# Nanobody mutations at the surface of a DUF6894 family protein

The target is a DUF6894 family protein from Methylobacterium.

Target sequence: MPGWPGPSRPETVAVARYFFEIENGGLHRDDTGAECRDLDEVRAIAVRTLTGIAAEEAVLHDRHTIAVAVRDAAGTSVLDVTLTLTAAWSRRPEA

Starting nanobody, numbered sequentially: DVQLVESGGGLVQPGGSLRLSCAASESIFRFFSMAWYRQGPGEQRELVAVIRYNGRINYADSVKGRFTISRDNAKNMVYLLMSNLRPEDTAVYYCNRRGFGPWGQGTQVTVSS

This is the structural model for those sequences.
Amino acid sequence: MPGWPGPSRPETVAVARYFFEIENGGLHRDDTGAECRDLDEVRAIAVRTLTGIAAEEAVLHDRHTIAVAVRDAAGTSVLDVTLTLTAAWSRRPEA
Amino acid sequence: DVQLVESGGGLVQPGGSLRLSCAASESIFRFFSMAWYRQGPGEQRELVAVIRYNGRINYADSVKGRFTISRDNAKNMVYLLMSNLRPEDTAVYYCNRRGFGPWGQGTQVTVSS
């Protein structure tokens, strides 16, 4: 019996439909959604989506921010994941 | 995990057309950029076409104007319509999430007289 709640372990819920919207220089809506068995699966999808986009797009910018916002069927926010890449050269010429 | 099944390959004559299909079993398919690759005999696998989650498309120069990639997110399908086929298009074609494993069995396309 798990105690309430470990900070790293979400509650198990019934299969439900969640909607994954992507913010990457513009909003990409998810009108279809995905059925997930539990919140661990919700988080995994959000993170895999986010990191996949970052691997394709963010490698050459000094700053790039991508976010995934997850809501349930009632429209309630469930999870927000944000990735920000910030790159700064350690040496640069004086003026 | 995404399970990917390629189909639609076969033997065609030069100048012919084929439509390859890629069926995904994973409900999160529509969030991924998907790609077609091909590998000819003794060659390395090469990227042919990409369709991104946001609908943007890129093609290898060797197929631009002849091949069309598309997707149907409601059916979890990716397609490759190949037109004006040439012998050098002979290869096993693979559908994949931008090279992130695992790879499917592929579907053979053979262009020969």

All structures and binding effects are computed, and however plausible, none has been measured.

## CDR1 and CDR2 against the target's helices and loop

The first variant changes phenylalanine 32 to glutamate and serine 33 to lysine in CDR1, and scores about level with the starting design, which remains the current lead. Position 32 only grazes target Arg48 and Thr49 with either side chain. Lys33 loses the serine's hydrogen bond to target Glu56, perhaps offset as binder Arg52 settles against Glu56 and binder Arg56 pairs with target Glu57.

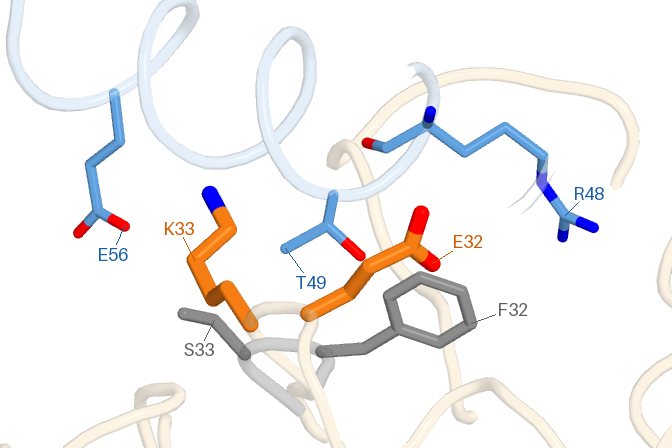
Phenylalanine 32 to glutamate and serine 33 to lysine, with old side chains gray, new ones orange, and target Arg48, Thr49 and Glu56 blue. Dashes in these pictures mark polar contacts in a single prediction; the text goes by what most predictions agree on, which may be fewer bonds.

Mutating phenylalanine 31 to glycine, arginine 52 to serine and asparagine 54 to histidine is computed to be unfavorable. In the lead, Phe31 rests against target Phe20, Asp30, Ile45 and Thr49, Arg52 forms a salt bridge with target Glu57, and Asn54 skims target His28. Lost packing or charge pairing may be responsible, but the variant cannot be placed reliably.

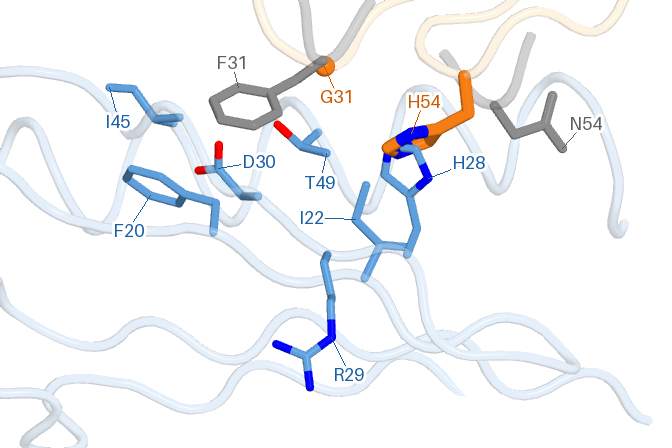
Phenylalanine 31 to glycine and asparagine 54 to histidine, overlaid on the lead's pose near target Phe20, His28 and Ile45.

With arginine 52 to glutamine in CDR2 and arginine 97 to tyrosine in CDR3, predicted binding is essentially unchanged. Gln52 gives up the bridge to target Glu57, while Tyr97 removes a positive charge near target Arg48 without making a lasting contact. Lost attraction and relieved repulsion may cancel.

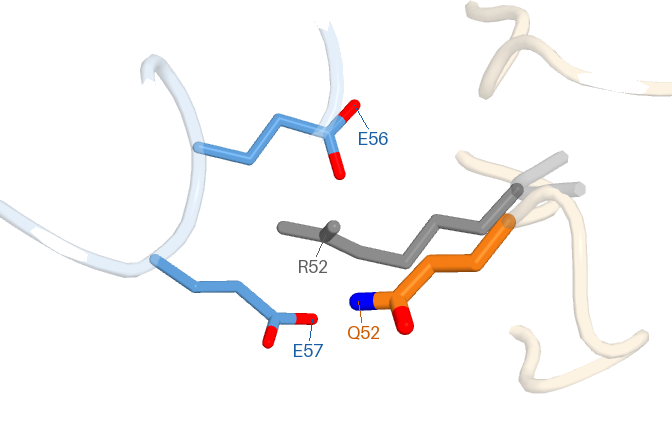
Arginine 52 to glutamine beside target Glu56 and Glu57.

A variant combining phenylalanine 31 to aspartate, arginine 97 to glutamate and arginine 98 to serine is inferior by the score. Its pose is uncertain. Glu97 could in principle complement target Arg48, but Asp31 brings a carboxylate to a largely nonpolar patch beside target Asp30, and Ser98 cannot keep the salt bridge to target Glu56.

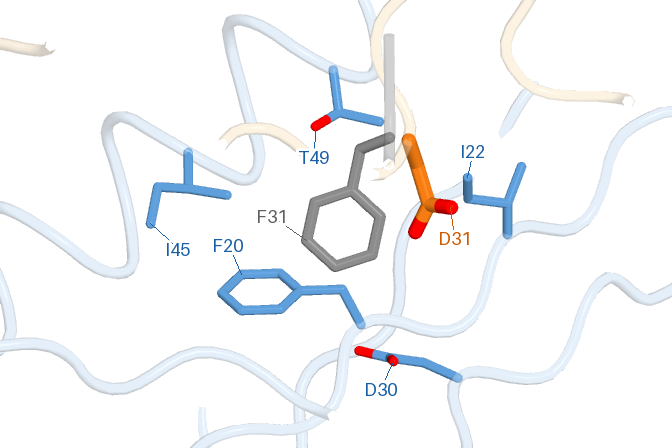
Phenylalanine 31 to aspartate among target Phe20, Asp30 and Ile45.

Changing serine 27 to tryptophan and phenylalanine 31 to glutamate is predicted to weaken binding. Ser27 only brushes target Ala34 and Glu35, and no dependable pose shows where the larger ring goes. An acid at binder position 31 may again be repelled by target Asp30.

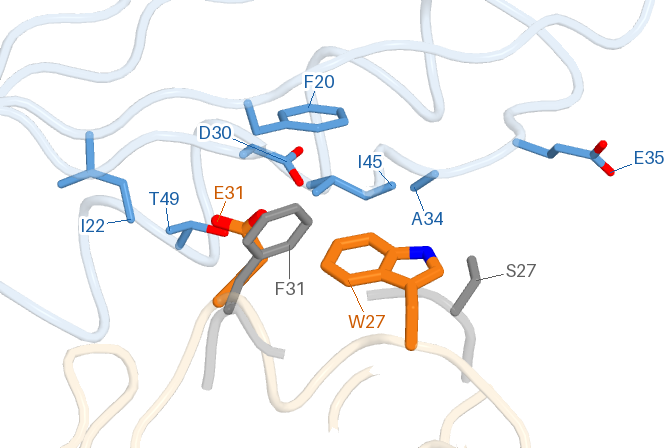
Serine 27 to tryptophan and phenylalanine 31 to glutamate, overlaid on the lead's pose near target Phe20, Asp30 and Glu35.

Serine 33 to histidine with arginine 52 to histidine is also computed to be unfavorable. The original residues engage target Glu56 and Glu57, respectively. The new contacts are unresolved, but histidine, bulkier than serine and mostly uncharged, may serve this acidic pair poorly.

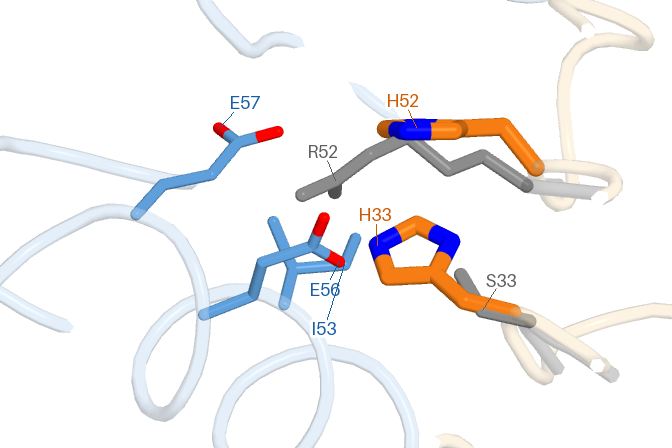
Serine 33 to histidine and arginine 52 to histidine near target Ile53, Glu56 and Glu57.

Isoleucine 28 to valine, phenylalanine 31 to glycine and serine 33 to threonine together leave the score about the same. Valine shortens a side chain that meets target Ile45, and threonine retains a hydroxyl, but glycine removes the whole Phe31 ring. With no reliable pose this tolerance is unexplained, though it cautions against calling Phe31 indispensable.

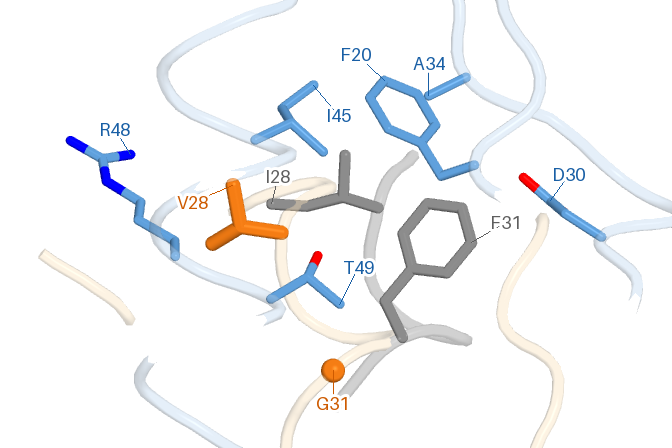
Isoleucine 28 to valine and phenylalanine 31 to glycine near target Phe20, Ala34 and Ile45.

The variant bearing arginine 52 to serine, tyrosine 53 to histidine and arginine 98 to threonine is predicted to bind more weakly. In the lead, Tyr53 of CDR2 nestles against target Ile22, His28 and Ile53 and hydrogen bonds to Asn24. Altering that ring while removing the bridges to target Glu56 and Glu57 offers several possible causes, and the new geometry is uncertain.

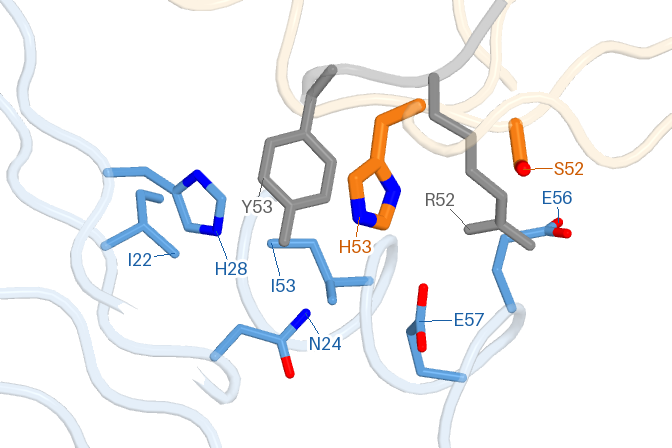
Arginine 52 to serine and tyrosine 53 to histidine near target Ile22, Asn24 and Glu57.

Tyrosine 53 to phenylalanine, paired with arginine 97 to leucine, is inferior by the score. No trustworthy pose emerges. Since leucine should ease repulsion from target Arg48, suspicion falls on the missing hydroxyl that bonded to target Asn24, although neither mutation is tested alone.

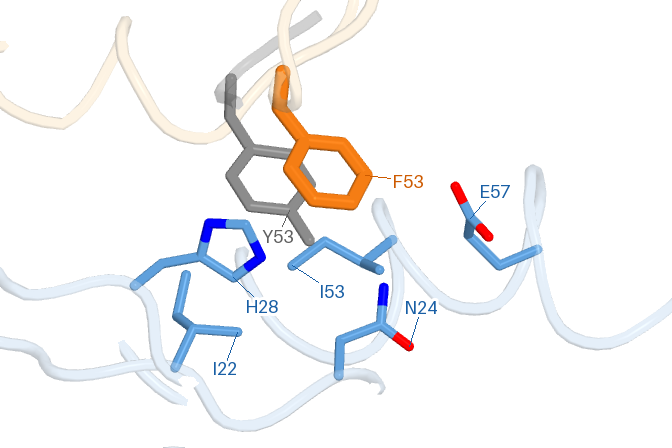
Tyrosine 53 to phenylalanine beside target Ile22, Asn24 and His28.

For phenylalanine 31 to tyrosine with tyrosine 53 to leucine, the prediction is weaker binding. The contacts cannot be assigned, but Tyr31 adds a hydroxyl at a packed site, and Leu53 has neither a flat ring to offer target His28 nor a hydrogen-bonding group for target Asn24.

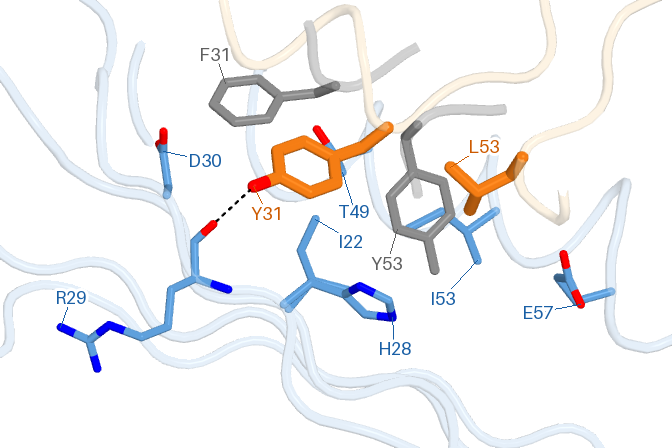
Phenylalanine 31 to tyrosine and tyrosine 53 to leucine near target Ile22, His28 and Asp30.

Mutating arginine 30 to glutamate and arginine 52 to glycine is computed to be unfavorable. Binder Arg30 pairs with target Asp30, lies along Thr32 and Gly33, and hydrogen bonds to the Gly33 backbone. Charge reversal probably turns attraction into repulsion, and glycine leaves no side chain for target Glu57, though the pose is undetermined.

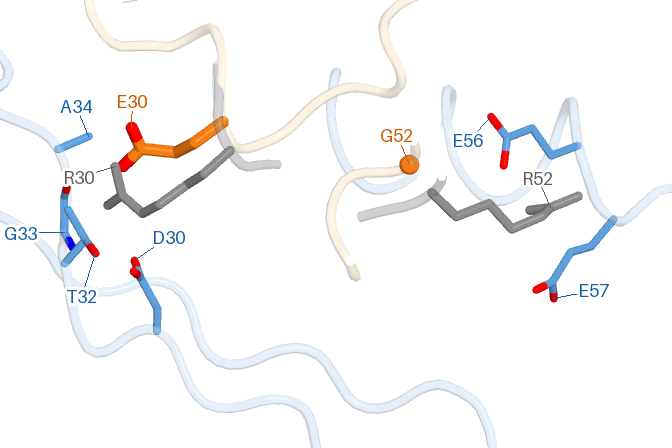
Arginine 30 to glutamate and arginine 52 to glycine near target Asp30, Thr32 and Glu57.

## CDR2 and CDR3 along the helical face

Arginine 52 to isoleucine with phenylalanine 100 to aspartate is superior by the score, and this variant replaces the starting design as the current lead. Ile52 trades the bridge to target Glu57 for packing against Glu56, while position 100 has no stable contact before or after.

The pose also shifts. Binder Ile28 reaches target Ala34, Phe32 meets target Ile45, and the Asp1 backbone hydrogen bonds to target Glu41. Meanwhile, Arg30 stops packing against target Gly33, and Ser33 loses its bond to target Glu56. The gain may reflect this reseating as much as either side chain.

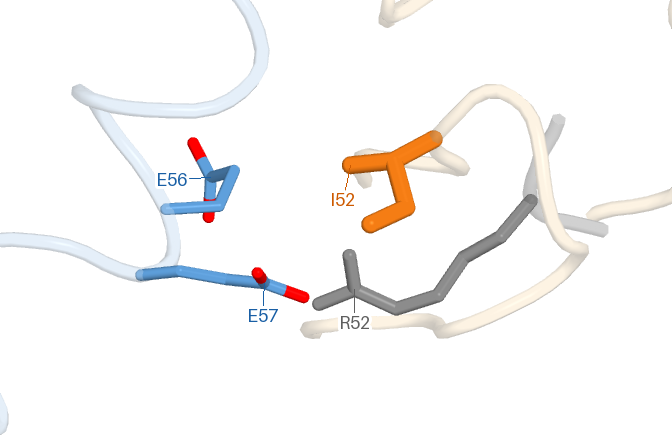
Arginine 52 to isoleucine beside target Glu56 and Glu57.

Adding arginine 56 to serine, arginine 97 to methionine and glycine 99 to leucine gives a variant predicted to bind more tightly, and all three mutations carry forward. Met97 keeps the packing against target Arg48 without the like charge, and Leu99 newly covers target Thr51 and Ala55. These changes plausibly outweigh the loss of Arg56's glancing contact with target Glu57 and Leu60, and of the contacts just gained by binder Asp1 and Ile28.

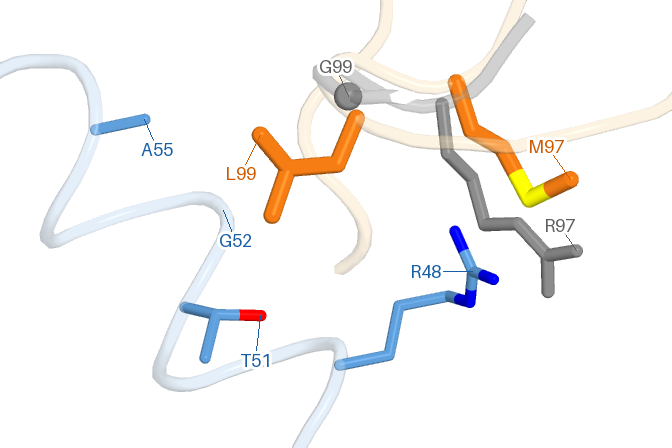
Arginine 97 to methionine and glycine 99 to leucine near target Arg48, Thr51 and Ala55.

## The aromatic contacts and the interface rim

Phenylalanine 32 to aspartate with tyrosine 53 to methionine is far inferior to the current lead by the score. Phe32 now lies against target Ile45 and Arg48, so an acid may cost more here than in the first variant, when the position was peripheral. Methionine also lacks the ring and hydroxyl of Tyr53, and no reliable pose helps to separate the effects.

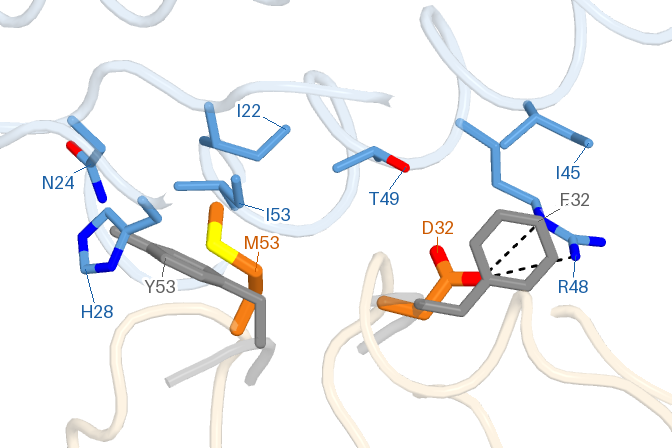
Phenylalanine 32 to aspartate and tyrosine 53 to methionine near target Asn24, His28, Ile45 and Arg48.

Changing phenylalanine 29 to leucine and leucine 99 to proline is computed to be strongly unfavorable. In CDR1, Phe29 sits against target Phe20, Ala34 and Ile45, whereas Leu29 holds no steady contact. Pro99 retains target Ala55 but loses Thr51. Although binder Phe32 gains target Thr49, Ser33 loses its packing and hydrogen bond with target Gly52, and Val50 leaves target Glu56, suggesting a wider loosening.

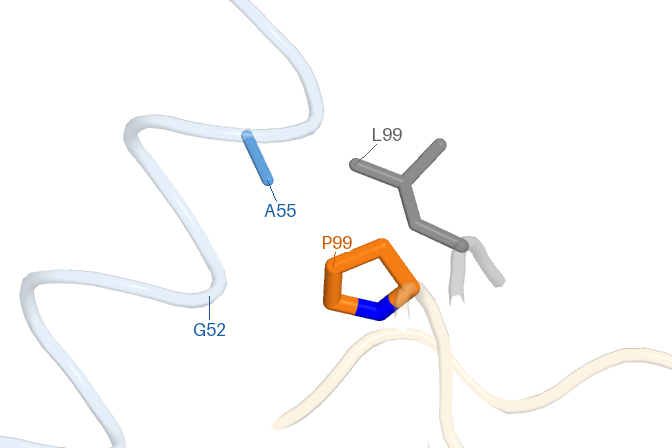
Leucine 99 to proline near target Gly52 and Ala55, with the earlier binder overlaid on the new pose.

Serine 56 to arginine with glycine 101 to arginine is predicted to tighten binding, and the variant becomes the current lead. Where serine made no stable contact, the restored Arg56 forms a salt bridge with target Glu57, and binder Phe32 also gains target Thr49. Position 101 has no lasting contact either way, so the bridge is the likelier, though unproven, explanation.

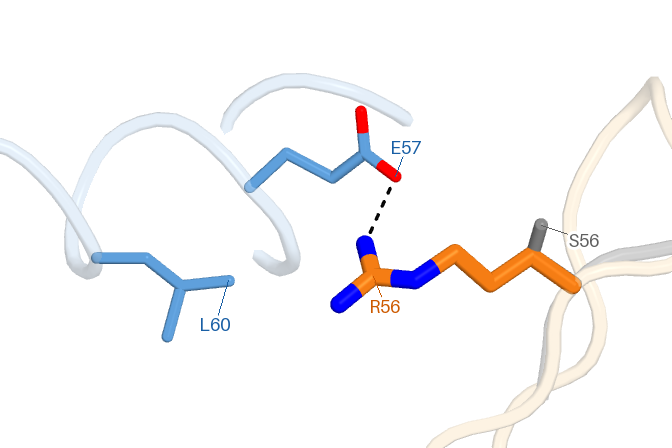
Serine 56 to arginine beside target Glu57 and Leu60.

With tyrosine 53 to aspartate and leucine 99 to isoleucine, the nanobody is predicted to bind far more weakly, and the lead stands. Aspartate puts a charge where a ring met target Ile22, His28 and Ile53, while isoleucine's branching may fit target Thr51 and Ala55 less well. The former seems more damaging, but the pose is unresolved.

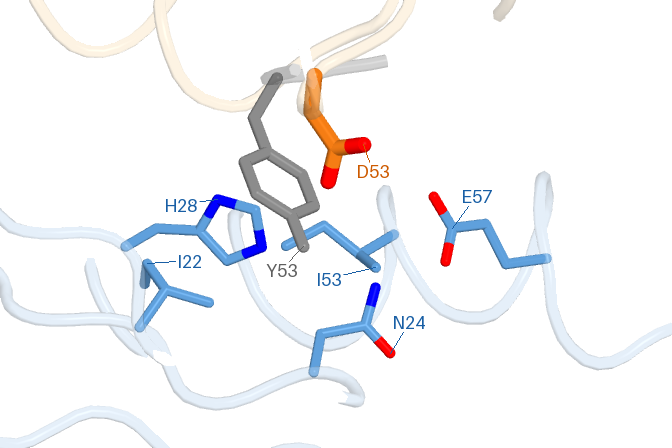
Tyrosine 53 to aspartate among target Ile22, Asn24, His28 and Ile53.

## The interface as a whole

The best design is far superior to the start by the score, and its interface is predicted with moderate confidence. It carries arginine 52 to isoleucine, arginine 97 to methionine, glycine 99 to leucine, phenylalanine 100 to aspartate and glycine 101 to arginine.

Final sequence: DVQLVESGGGLVQPGGSLRLSCAASESIFRFFSMAWYRQGPGEQRELVAVIIYNGRINYADSVKGRFTISRDNAKNMVYLLMSNLRPEDTAVYYCNMRLDRPWGQGTQVTVSS

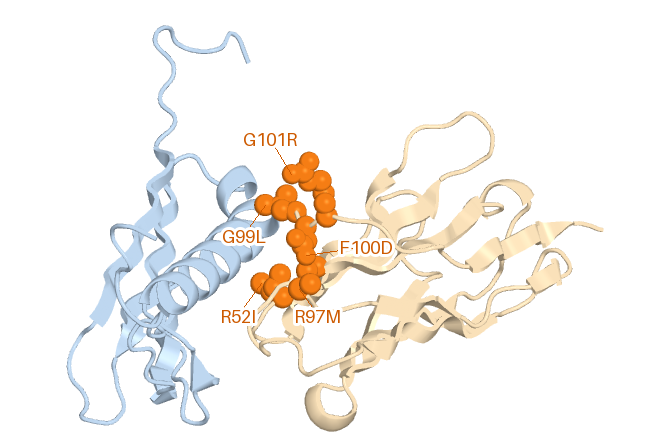
The final complex, with the target pale blue, the binder pale orange and side chains that differ from the start as orange spheres.

The predictions favor an aromatic core on the binder. Phe29 covers target Phe20, Ala34 and Ile45; Phe31 now meets target Ile22, His28 and Asp30; and Phe32 lies on target Ile45, Arg48 and Thr49. Tyr53 supplies both ring packing and a hydrogen bond to target Asn24, and every variant replacing it scores lower, though always with other mutations present.

Along the helical face, the models favor nonpolar side chains: Val50 and Ile52 against target Glu56, Met97 against target Arg48, and Leu99 over target Thr51 and Ala55. Small Ser33 bonds to the backbone of target Gly52, and Asn58 to target Glu56. Complementary charges complete the interface, with binder Arg30, Arg56 and Arg98 pairing with target Asp30, Glu57 and Glu56, respectively, and Asp100 reaching target Arg48 in the final model.

Because the mutations come in groups, the cautions are inferences. The predictions argue against acids at binder positions 30, 31 and 53, or at 32 once it is packed, against trimming Phe29 while placing proline at 99, and against leaving a positive charge at 97 beside target Arg48.